Biochemist: Which surface does the minibinder cover on this cupin domain-containing protein from a Saprospiraceae bacterium?

Target: MNVIIHEINEKLKTSDHPVARIFYKSGDSKILLIGFLKGMTLAQHKTHVPAMLVVLSGEVKYIQENKILVLHKYDSQDIPLEVKHEVFAEADSLCMLIKC

Starting binder: NKHYTEGEQRLIRLDKKLDKELAKPEQDFLKIAQILNNIILYALVEFDDADEFIEKLLKRVIRKLKKEKGSFAKDSVSQMTEVYDFLASSLNR

Co-folded model of the target and the binder:
């Protein structure tokens, strides 16, 4: 098991929120891993750089003002710049957030 | 109201909660770790250049953690290790 994924899973045992860690960083690009237990929410927020959410395992709901999408394993969703959104875990999930 | 975005206001509120817990005579390391994780989560998600902020935050937390006497409880040692491990990972070294 990847060391970062193991750390996320260990932290989730005592966390009341999703757990995020840097998976990869090079130049201006970052890739985050974000772990969720079922029912956890990454509360409403917005990004200031282009980003894409990818589901590696589990199932999440991507929620923005007039749009709700259910994302399954290997689904991806572009995150519009400066648009408020929220992510809700329908199941225990691992997501990748690619920031360019 | 003037110089802070909503995301920055969230971090400020969480940082105040963290400082309150760090100031307690008997620190609750689990609660400190939970607040710290929440700050790091939104700093990473909402900001492109959170690395320096997180580094300074972790250094401040380490400085304000009180020394423990005798043997470390398993949870206390794990929480300290998690803080140090995260700092190393955030610096990408």
């Amino acid at each position: 098991m990847n060391v970062i994924i193991h750390e996320i899973n260990e932290k989730l045992k005592t966390s009341d929120h999703p757990v995020a860690r840097i998976f990869y960083k090079s130049g201006d690009s970052k890739i985050l891993l974000i772990g969720f237990l079922k029912g956890m929410t990454l509360a409403q927020h917005k990004t200031h750089v282009p980003a894409m959410l990818v589901v590696l395992s589990g199932e999440v709901k991507y929620i923005q003002e007039n749009k709700i999408l259910v994302l399954h394993k290997y689904d991806s969703q572009d995150i519009p710049l400066e648009v408020k959104h929220e992510v809700f875990a329908e199941a225990d999930s691992l997501c990748m957030l690619i920031k360019c | 109201n003037k110089h802070y975005t909503e995301g920055e206001q969230r971090l400020i509120r969480l940082d105040k909660k963290l400082d309150k817990e760090l100031a307690k005579p008997e620190q609750d390391f689990l609660k400190i770790a939970q607040i710290l994780n929440n700050i790091i989560l939104y700093a990473l998600v909402e900001f492109d250049d959170a690395d320096e902020f997180i580094e300074k935050l972790l250094k401040r937390v380490i400085r304000k953690l009180k020394k423990e006497k005798g043997s470390f409880a398993k949870d206390s040692v794990s929480q300290m290790t998690e803080v140090y491990d995260f700092l190393a990972s955030s610096l990408n070294r």

Structural biologist: Mainly strands and adjoining loops, where the binder's second helix lies across a nonpolar patch, including target Ala20, Ile22, Leu32 and Leu42, bordered by lysines and histidines. All structures and outcomes here are computed, with no binding measured in an assay.

Biochemist: Each candidate mutates the template, the best binder so far. What about leucine 41 to tyrosine, tyrosine 42 to phenylalanine and asparagine 92 to aspartate?

Structural biologist: Binder Leu41 and Tyr42 rest against target Leu42, with Leu41 also touching target Pro18 and Tyr42 hydrogen-bonding to target Ala43's backbone. Asn92 has no lasting partner. The candidate underperforms badly in silico. No reliable pose emerges; crowding at 41 or the missing hydroxyl at 42 could be responsible.

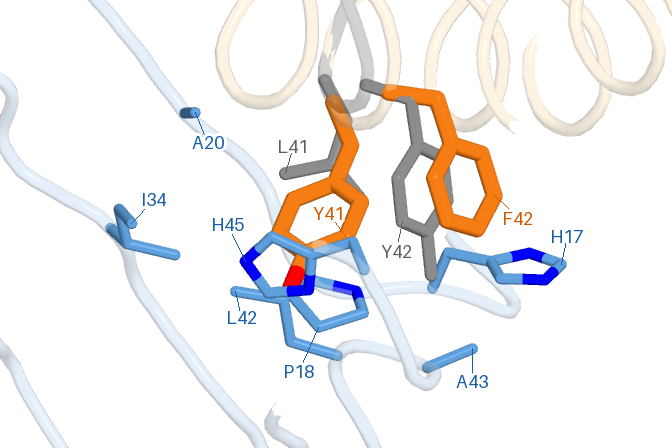
Leucine 41 to tyrosine and tyrosine 42 to phenylalanine, overlaid on the template's pose near target Pro18 and Leu42, with old side chains gray, new ones orange and target residues blue. The close-ups each come from a single predicted structure, whose polar contacts are dashed; a bond that most other predictions lack is treated as absent in the text.

Biochemist: And leucine 44 to phenylalanine with glutamate 46 to leucine?

Structural biologist: Leu44 nestles against target Ala20, Ile22 and Leu32, its backbone bonding to target Lys99; Glu46 meets target His45. This pair underperforms in silico. Phe44 keeps those contacts, but Leu46 only grazes the target, and binder Glu6 and Arg10 lose their polar links, suggesting that the first helix shifts.

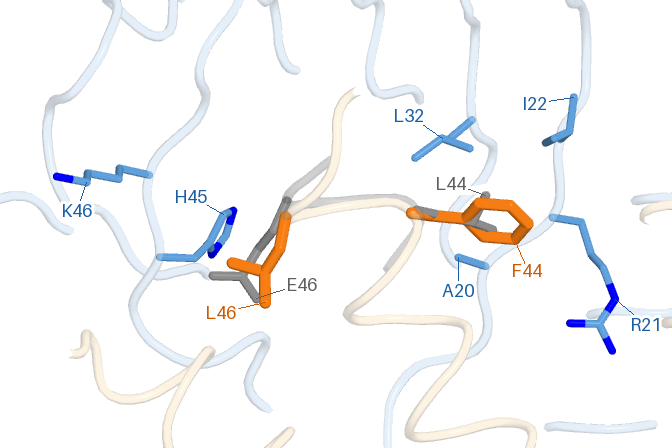
Leucine 44 to phenylalanine and glutamate 46 to leucine, near target Ile22 and His45.

Biochemist: Leucine 44 to proline, aspartate 48 to serine and alanine 50 to leucine?

Structural biologist: Leu44 occupies the nonpolar patch, Asp48 contacts target Lys30 and Val49, and Ala50 brushes that lysine. The candidate heavily underperforms in silico. Its placement is uncertain; proline, lacking an amide hydrogen, may disrupt the second helix.

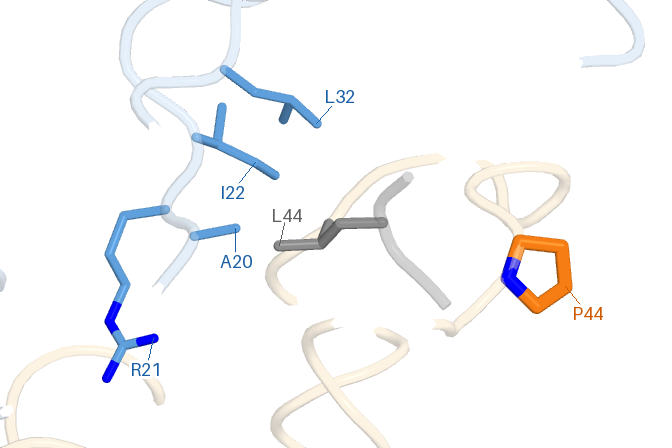
Leucine 44 to proline, overlaid on the template's pose near target Ala20, Ile22 and Leu32.

Biochemist: Asparagine 38 to glutamate, glutamate 82 to lysine, phenylalanine 86 to alanine and serine 90 to isoleucine?

Structural biologist: Only Asn38 has a steady partner, target His17. This set outperforms the template in silico and replaces it. Glu38 adds a hydrogen bond to that histidine, while Ala86 and Ile90 skim target Arg21 and Ile22. The bond may help, but no mutation is isolated.

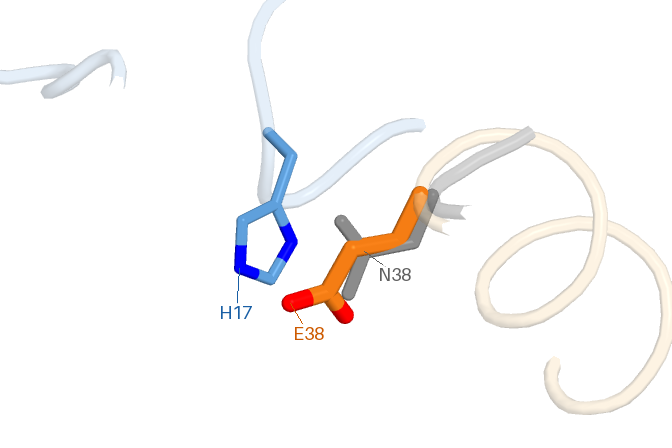
Asparagine 38 to glutamate, beside target His17.

Biochemist: What of glutamate 6 to leucine, leucine 44 to valine and glutamate 46 to isoleucine?

Structural biologist: Glu6 forms a salt bridge with target Lys84, Leu44 covers the patch, and Glu46 touches target His45. In silico, the candidate underperforms by a wide margin. Ile46 retains its contact, but Leu6 cannot pair with lysine, and the shorter Val44 misses target Ala20 and Ile22. Both losses plausibly matter.

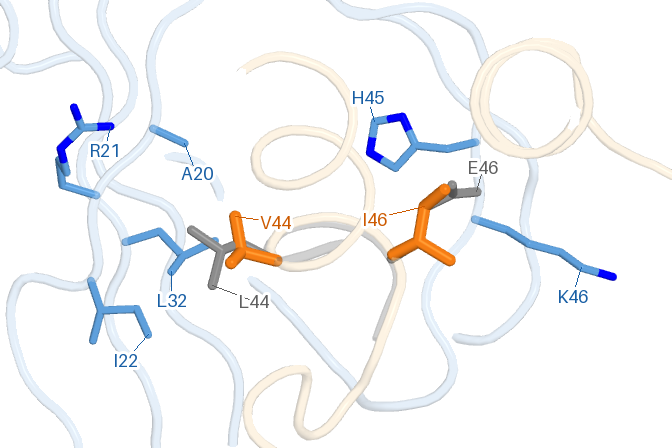
Leucine 44 to valine and glutamate 46 to isoleucine, near target Leu32 and His45.

Biochemist: Glutamate 38 to threonine, leucine 41 to phenylalanine, leucine 44 to phenylalanine and serine 89 to asparagine?

Structural biologist: Glu38 bonds to target His17, both leucines sit in the patch, and Ser89 grazes target Glu7. The combination underperforms sharply in silico. There is no dependable pose, perhaps because two rings overfill the interface.

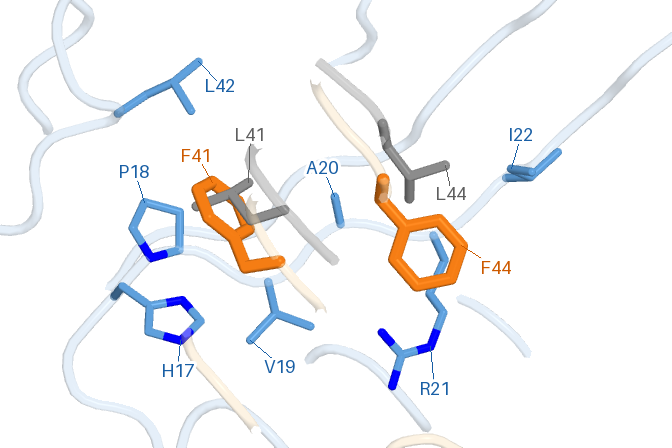
Leucines 41 and 44 to phenylalanine, near target Pro18, Ala20 and Ile22.

Biochemist: How about glutamine 34 to histidine with leucine 44 to threonine?

Structural biologist: Gln34 bonds to target Thr14's backbone and touches target Asp16; Leu44 lies against target Ala20, Ile22 and Leu32. These mutations greatly underperform in silico. The binder finds no settled position, and small, polar threonine probably suits that greasy surface poorly.

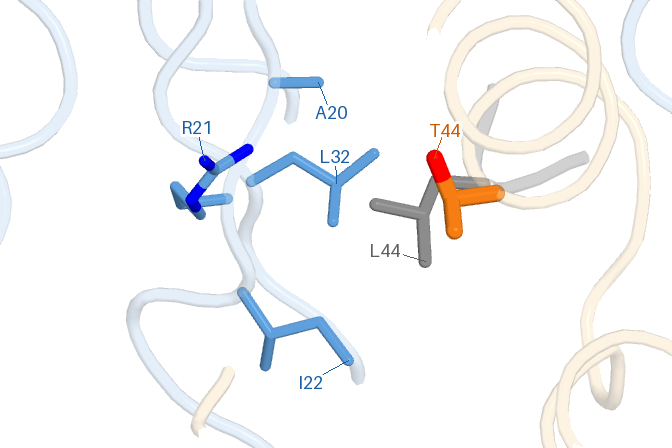
Leucine 44 to threonine, near target Ala20, Ile22 and Leu32.

Biochemist: Alanine 33 to aspartate and glutamine 79 to glutamate?

Structural biologist: Neither original residue holds a steady contact. The candidate outperforms in silico and becomes the template. Asp33 forms a salt bridge with target Lys11, and binder Asn37 now bonds to target Arg21, though Glu38 loses its hydrogen bond. Glu79 stays unpaired. Added negative charge likely complements this basic edge.

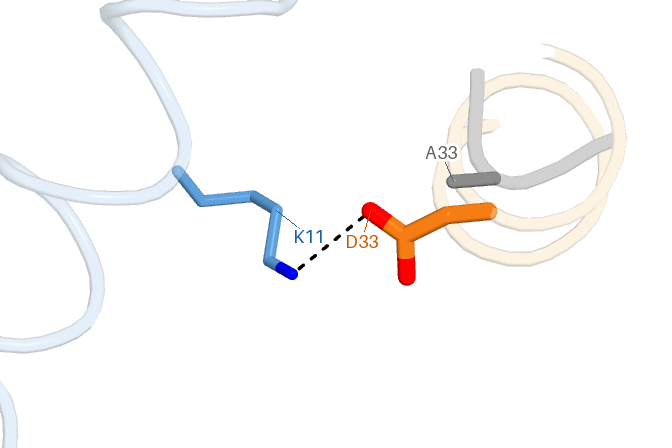
Alanine 33 to aspartate, beside target Lys11.

Biochemist: Glutamate 6 to methionine, asparagine 37 to leucine and tyrosine 42 to histidine?

Structural biologist: Glu6 pairs with target Lys84, Asn37 with target Arg21, and Tyr42 with target Ala43's backbone. The trio underperforms severely in silico. No trustworthy pose results, possibly because three polar links are disturbed together.

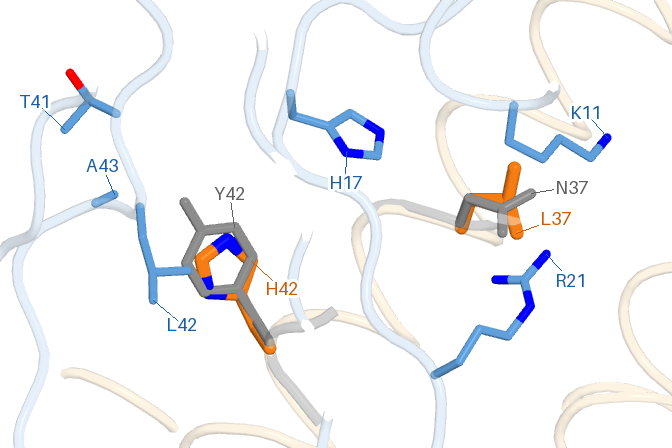
Asparagine 37 to leucine and tyrosine 42 to histidine, near target Arg21 and Ala43.

Biochemist: Glutamine 34 to arginine, alanine 43 to serine and glutamate 68 to valine?

Structural biologist: Gln34 bonds to target Thr14 and His17; the others have no regular partner. In silico this outperforms the template, so all three carry forward. Arg34 keeps only the Thr14 bond, and Ser43 and Val68 stay unengaged. Elsewhere, binder Glu79 pairs with target Arg21 and Ala86 meets target Ile22 and Lys25, while Asp51 loses its salt bridges. Closer seating of the fourth helix may explain the gain.

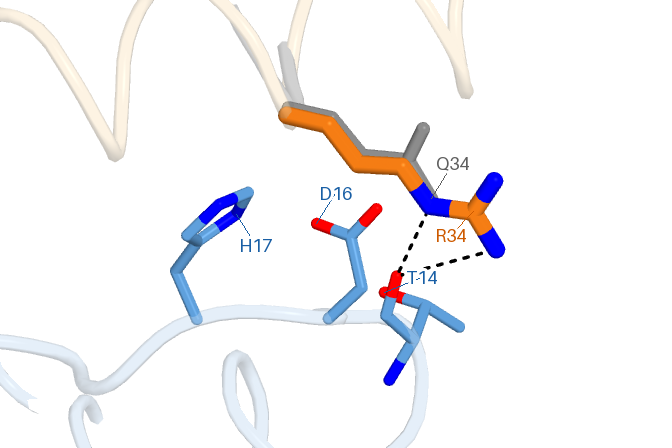
Glutamine 34 to arginine, near target Thr14 and His17.

Biochemist: Valine 45 to asparagine, aspartate 48 to serine, glutamate 79 to phenylalanine and alanine 86 to glutamate?

Structural biologist: Val45 contacts target Leu42, His45 and Lys99; Asp48 and Glu79 pair with target Lys99 and Arg21; Ala86 touches target Ile22 and Lys25. The candidate underperforms markedly in silico. Both salt bridges vanish, Asn45 retains only target Leu42, and Glu86 only Ile22. Charge pairing and nonpolar fit probably both suffer.

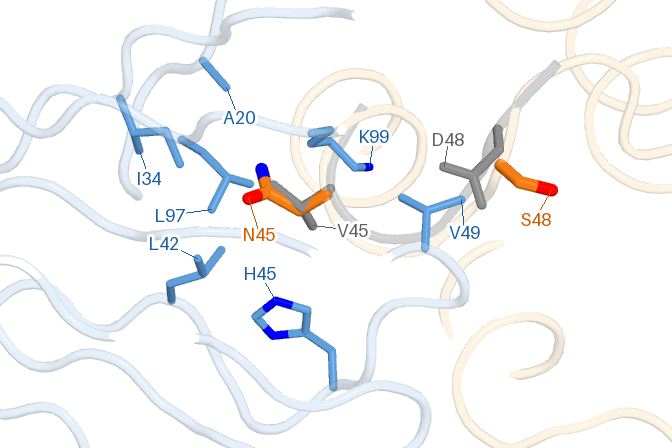
Valine 45 to asparagine and aspartate 48 to serine, near target Leu42, Val49 and Lys99.

Biochemist: Asparagine 37 to arginine, leucine 44 to phenylalanine and lysine 82 to arginine?

Structural biologist: Asn37 bonds to target Arg21, Leu44 fills the patch, and Lys82 is free. Together they underperform substantially in silico. Phe44 keeps most contacts. Arg37 bonds to target Thr14 but brings positive charge beside target Lys11, which loses its salt bridge to binder Asp33. Repulsion is a plausible contributor.

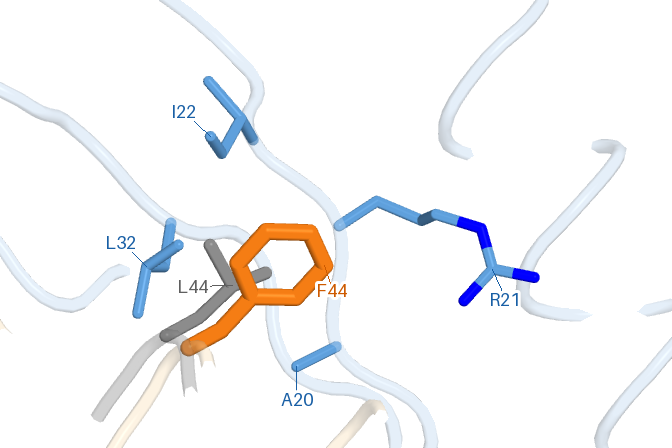
Leucine 44 to phenylalanine, near target Ala20, Ile22 and Leu32.

Biochemist: Arginine 34 to asparagine, asparagine 37 to glutamate, glutamate 38 to lysine and valine 83 to tyrosine?

Structural biologist: The first three contact target Thr14, Arg21 and His17, respectively; Val83 has no stable partner. The candidate matches the template in silico and is not adopted. Asn34 and Lys38 keep their partners, Glu37 bridges target Lys11 and Arg21, and Tyr83 bonds to target Glu7 and Arg21. Binder Glu79 loses its salt bridge, so gains and losses may cancel.

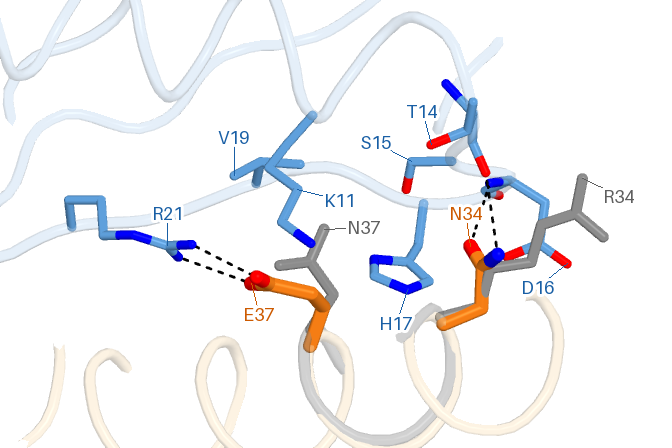
Asparagine 37 to glutamate and arginine 34 to asparagine, near target Lys11, Thr14 and Arg21.

Biochemist: And leucine 30 to arginine with leucine 41 to phenylalanine?

Structural biologist: Leu30 leans on target Thr14, and Leu41 on target Pro18 and Leu42. This pair strongly underperforms in silico. Arg30 loses contact. Phe41 touches more residues, yet binder Tyr42 leaves target Leu42, so the ring may displace its neighbor.

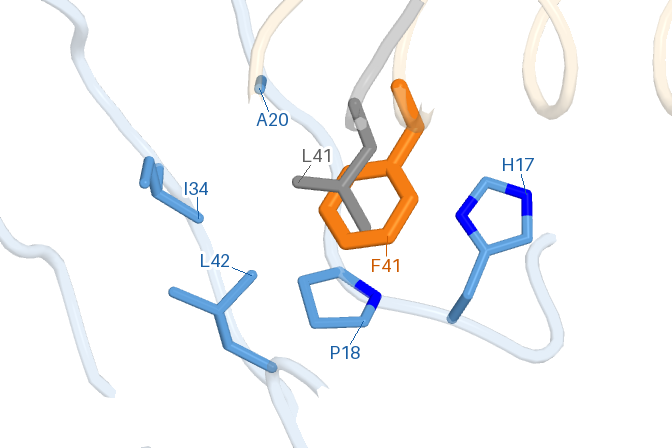
Leucine 41 to phenylalanine, near target His17, Pro18 and Leu42.

Biochemist: Glutamate 52 to aspartate and leucine 57 to phenylalanine?

Structural biologist: Both lie in the third helix, without steady target contacts. In silico the candidate is about level, and the template stays. Neither replacement engages the target, which likely explains the tolerance.

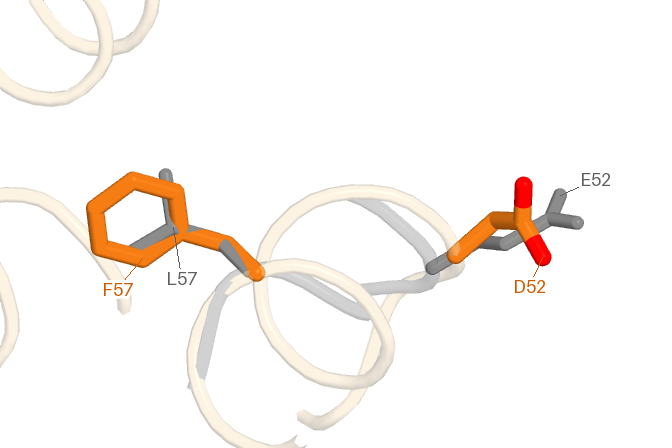
Glutamate 52 to aspartate and leucine 57 to phenylalanine, with no target residue close enough to draw.

Biochemist: Isoleucine 40 to phenylalanine, glutamate 46 to leucine and aspartate 49 to serine?

Structural biologist: Ile40 brushes target Ala20 and Arg21, Glu46 touches target His45, and Asp49 pairs with target Lys30. The set underperforms considerably in silico. Phe40 and Leu46 make only glancing contacts, Ser49 none, and binder Asn37 loses its bond. Removing two acids beside a basic surface probably hurts.

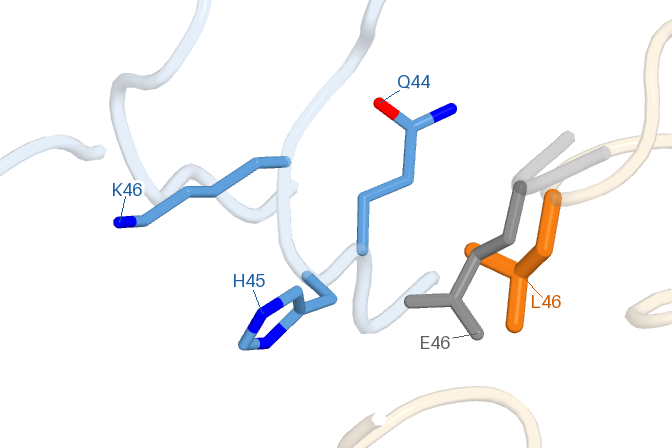
Glutamate 46 to leucine, near target His45 and Lys46.

Biochemist: Aspartate 33 to threonine, glutamate 38 to leucine and alanine 86 to glycine?

Structural biologist: These residues meet target Lys11, His17, and Ile22 with Lys25, respectively. The candidate underperforms steeply in silico. Its pose is unresolved; threonine cannot keep the salt bridge, and glycine may loosen the fourth helix.

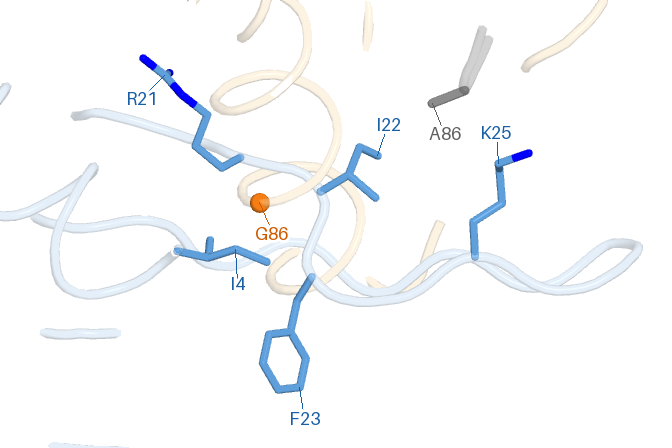
Alanine 86 to glycine, overlaid on the template's pose near target Ile22 and Lys25.

Biochemist: Asparagine 37 to tyrosine, leucine 41 to arginine, valine 45 to threonine and lysine 82 to glutamate?

Structural biologist: Asn37 bonds to target Arg21, Leu41 and Val45 share target Leu42, and Lys82 is unpaired. In silico, the candidate underperforms by far. No convincing pose appears, perhaps because charge and polarity intrude on the nonpolar patch.

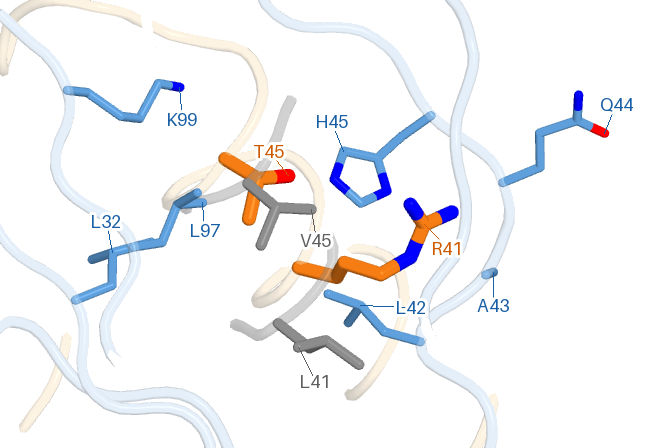
Valine 45 to threonine and leucine 41 to arginine, near target Leu42 and His45.

Biochemist: Which design is best overall?

Structural biologist: The template that gains Arg34, Ser43 and Val68, retaining Asp33, Glu38, Glu79, Lys82, Ala86 and Ile90. It far outperforms the starting binder in silico, with a confidently predicted interface.

Final binder: NKHYTEGEQRLIRLDKKLDKELAKPEQDFLKIDRILNEIILYSLVEFDDADEFIEKLLKRVIRKLKKVKGSFAKDSVSEMTKVYDALASILNR

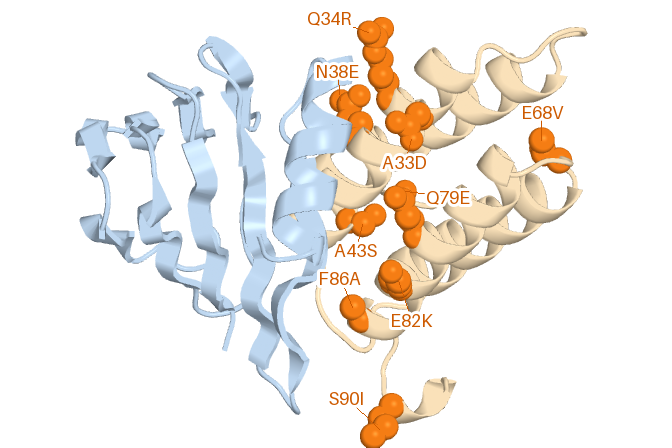
The final complex, with target pale blue, binder pale orange and side chains differing from the start as orange spheres.

Biochemist: So what does this target want?

Structural biologist: The predictions favor an aliphatic center of binder Leu41, Leu44 and Val45 against target Pro18, Ala20, Ile22, Leu32 and Leu42, with Tyr42 bonding to target Ala43's backbone. Around it they favor acids facing basic residues: binder Glu6, Asp33, Asp48, Asp49 and Glu79 opposite target Lys84, Lys11, Lys99, Lys30 and Arg21, respectively. Positions 34 and 37 suit hydrogen-bonding side chains, and alanine fits at 86.

Because mutations come in groups, individual roles remain inferences. Still, the predictions argue against rings at 41 or 44, smaller or polar residues in the center, arginine at 37, and removing the surrounding acids.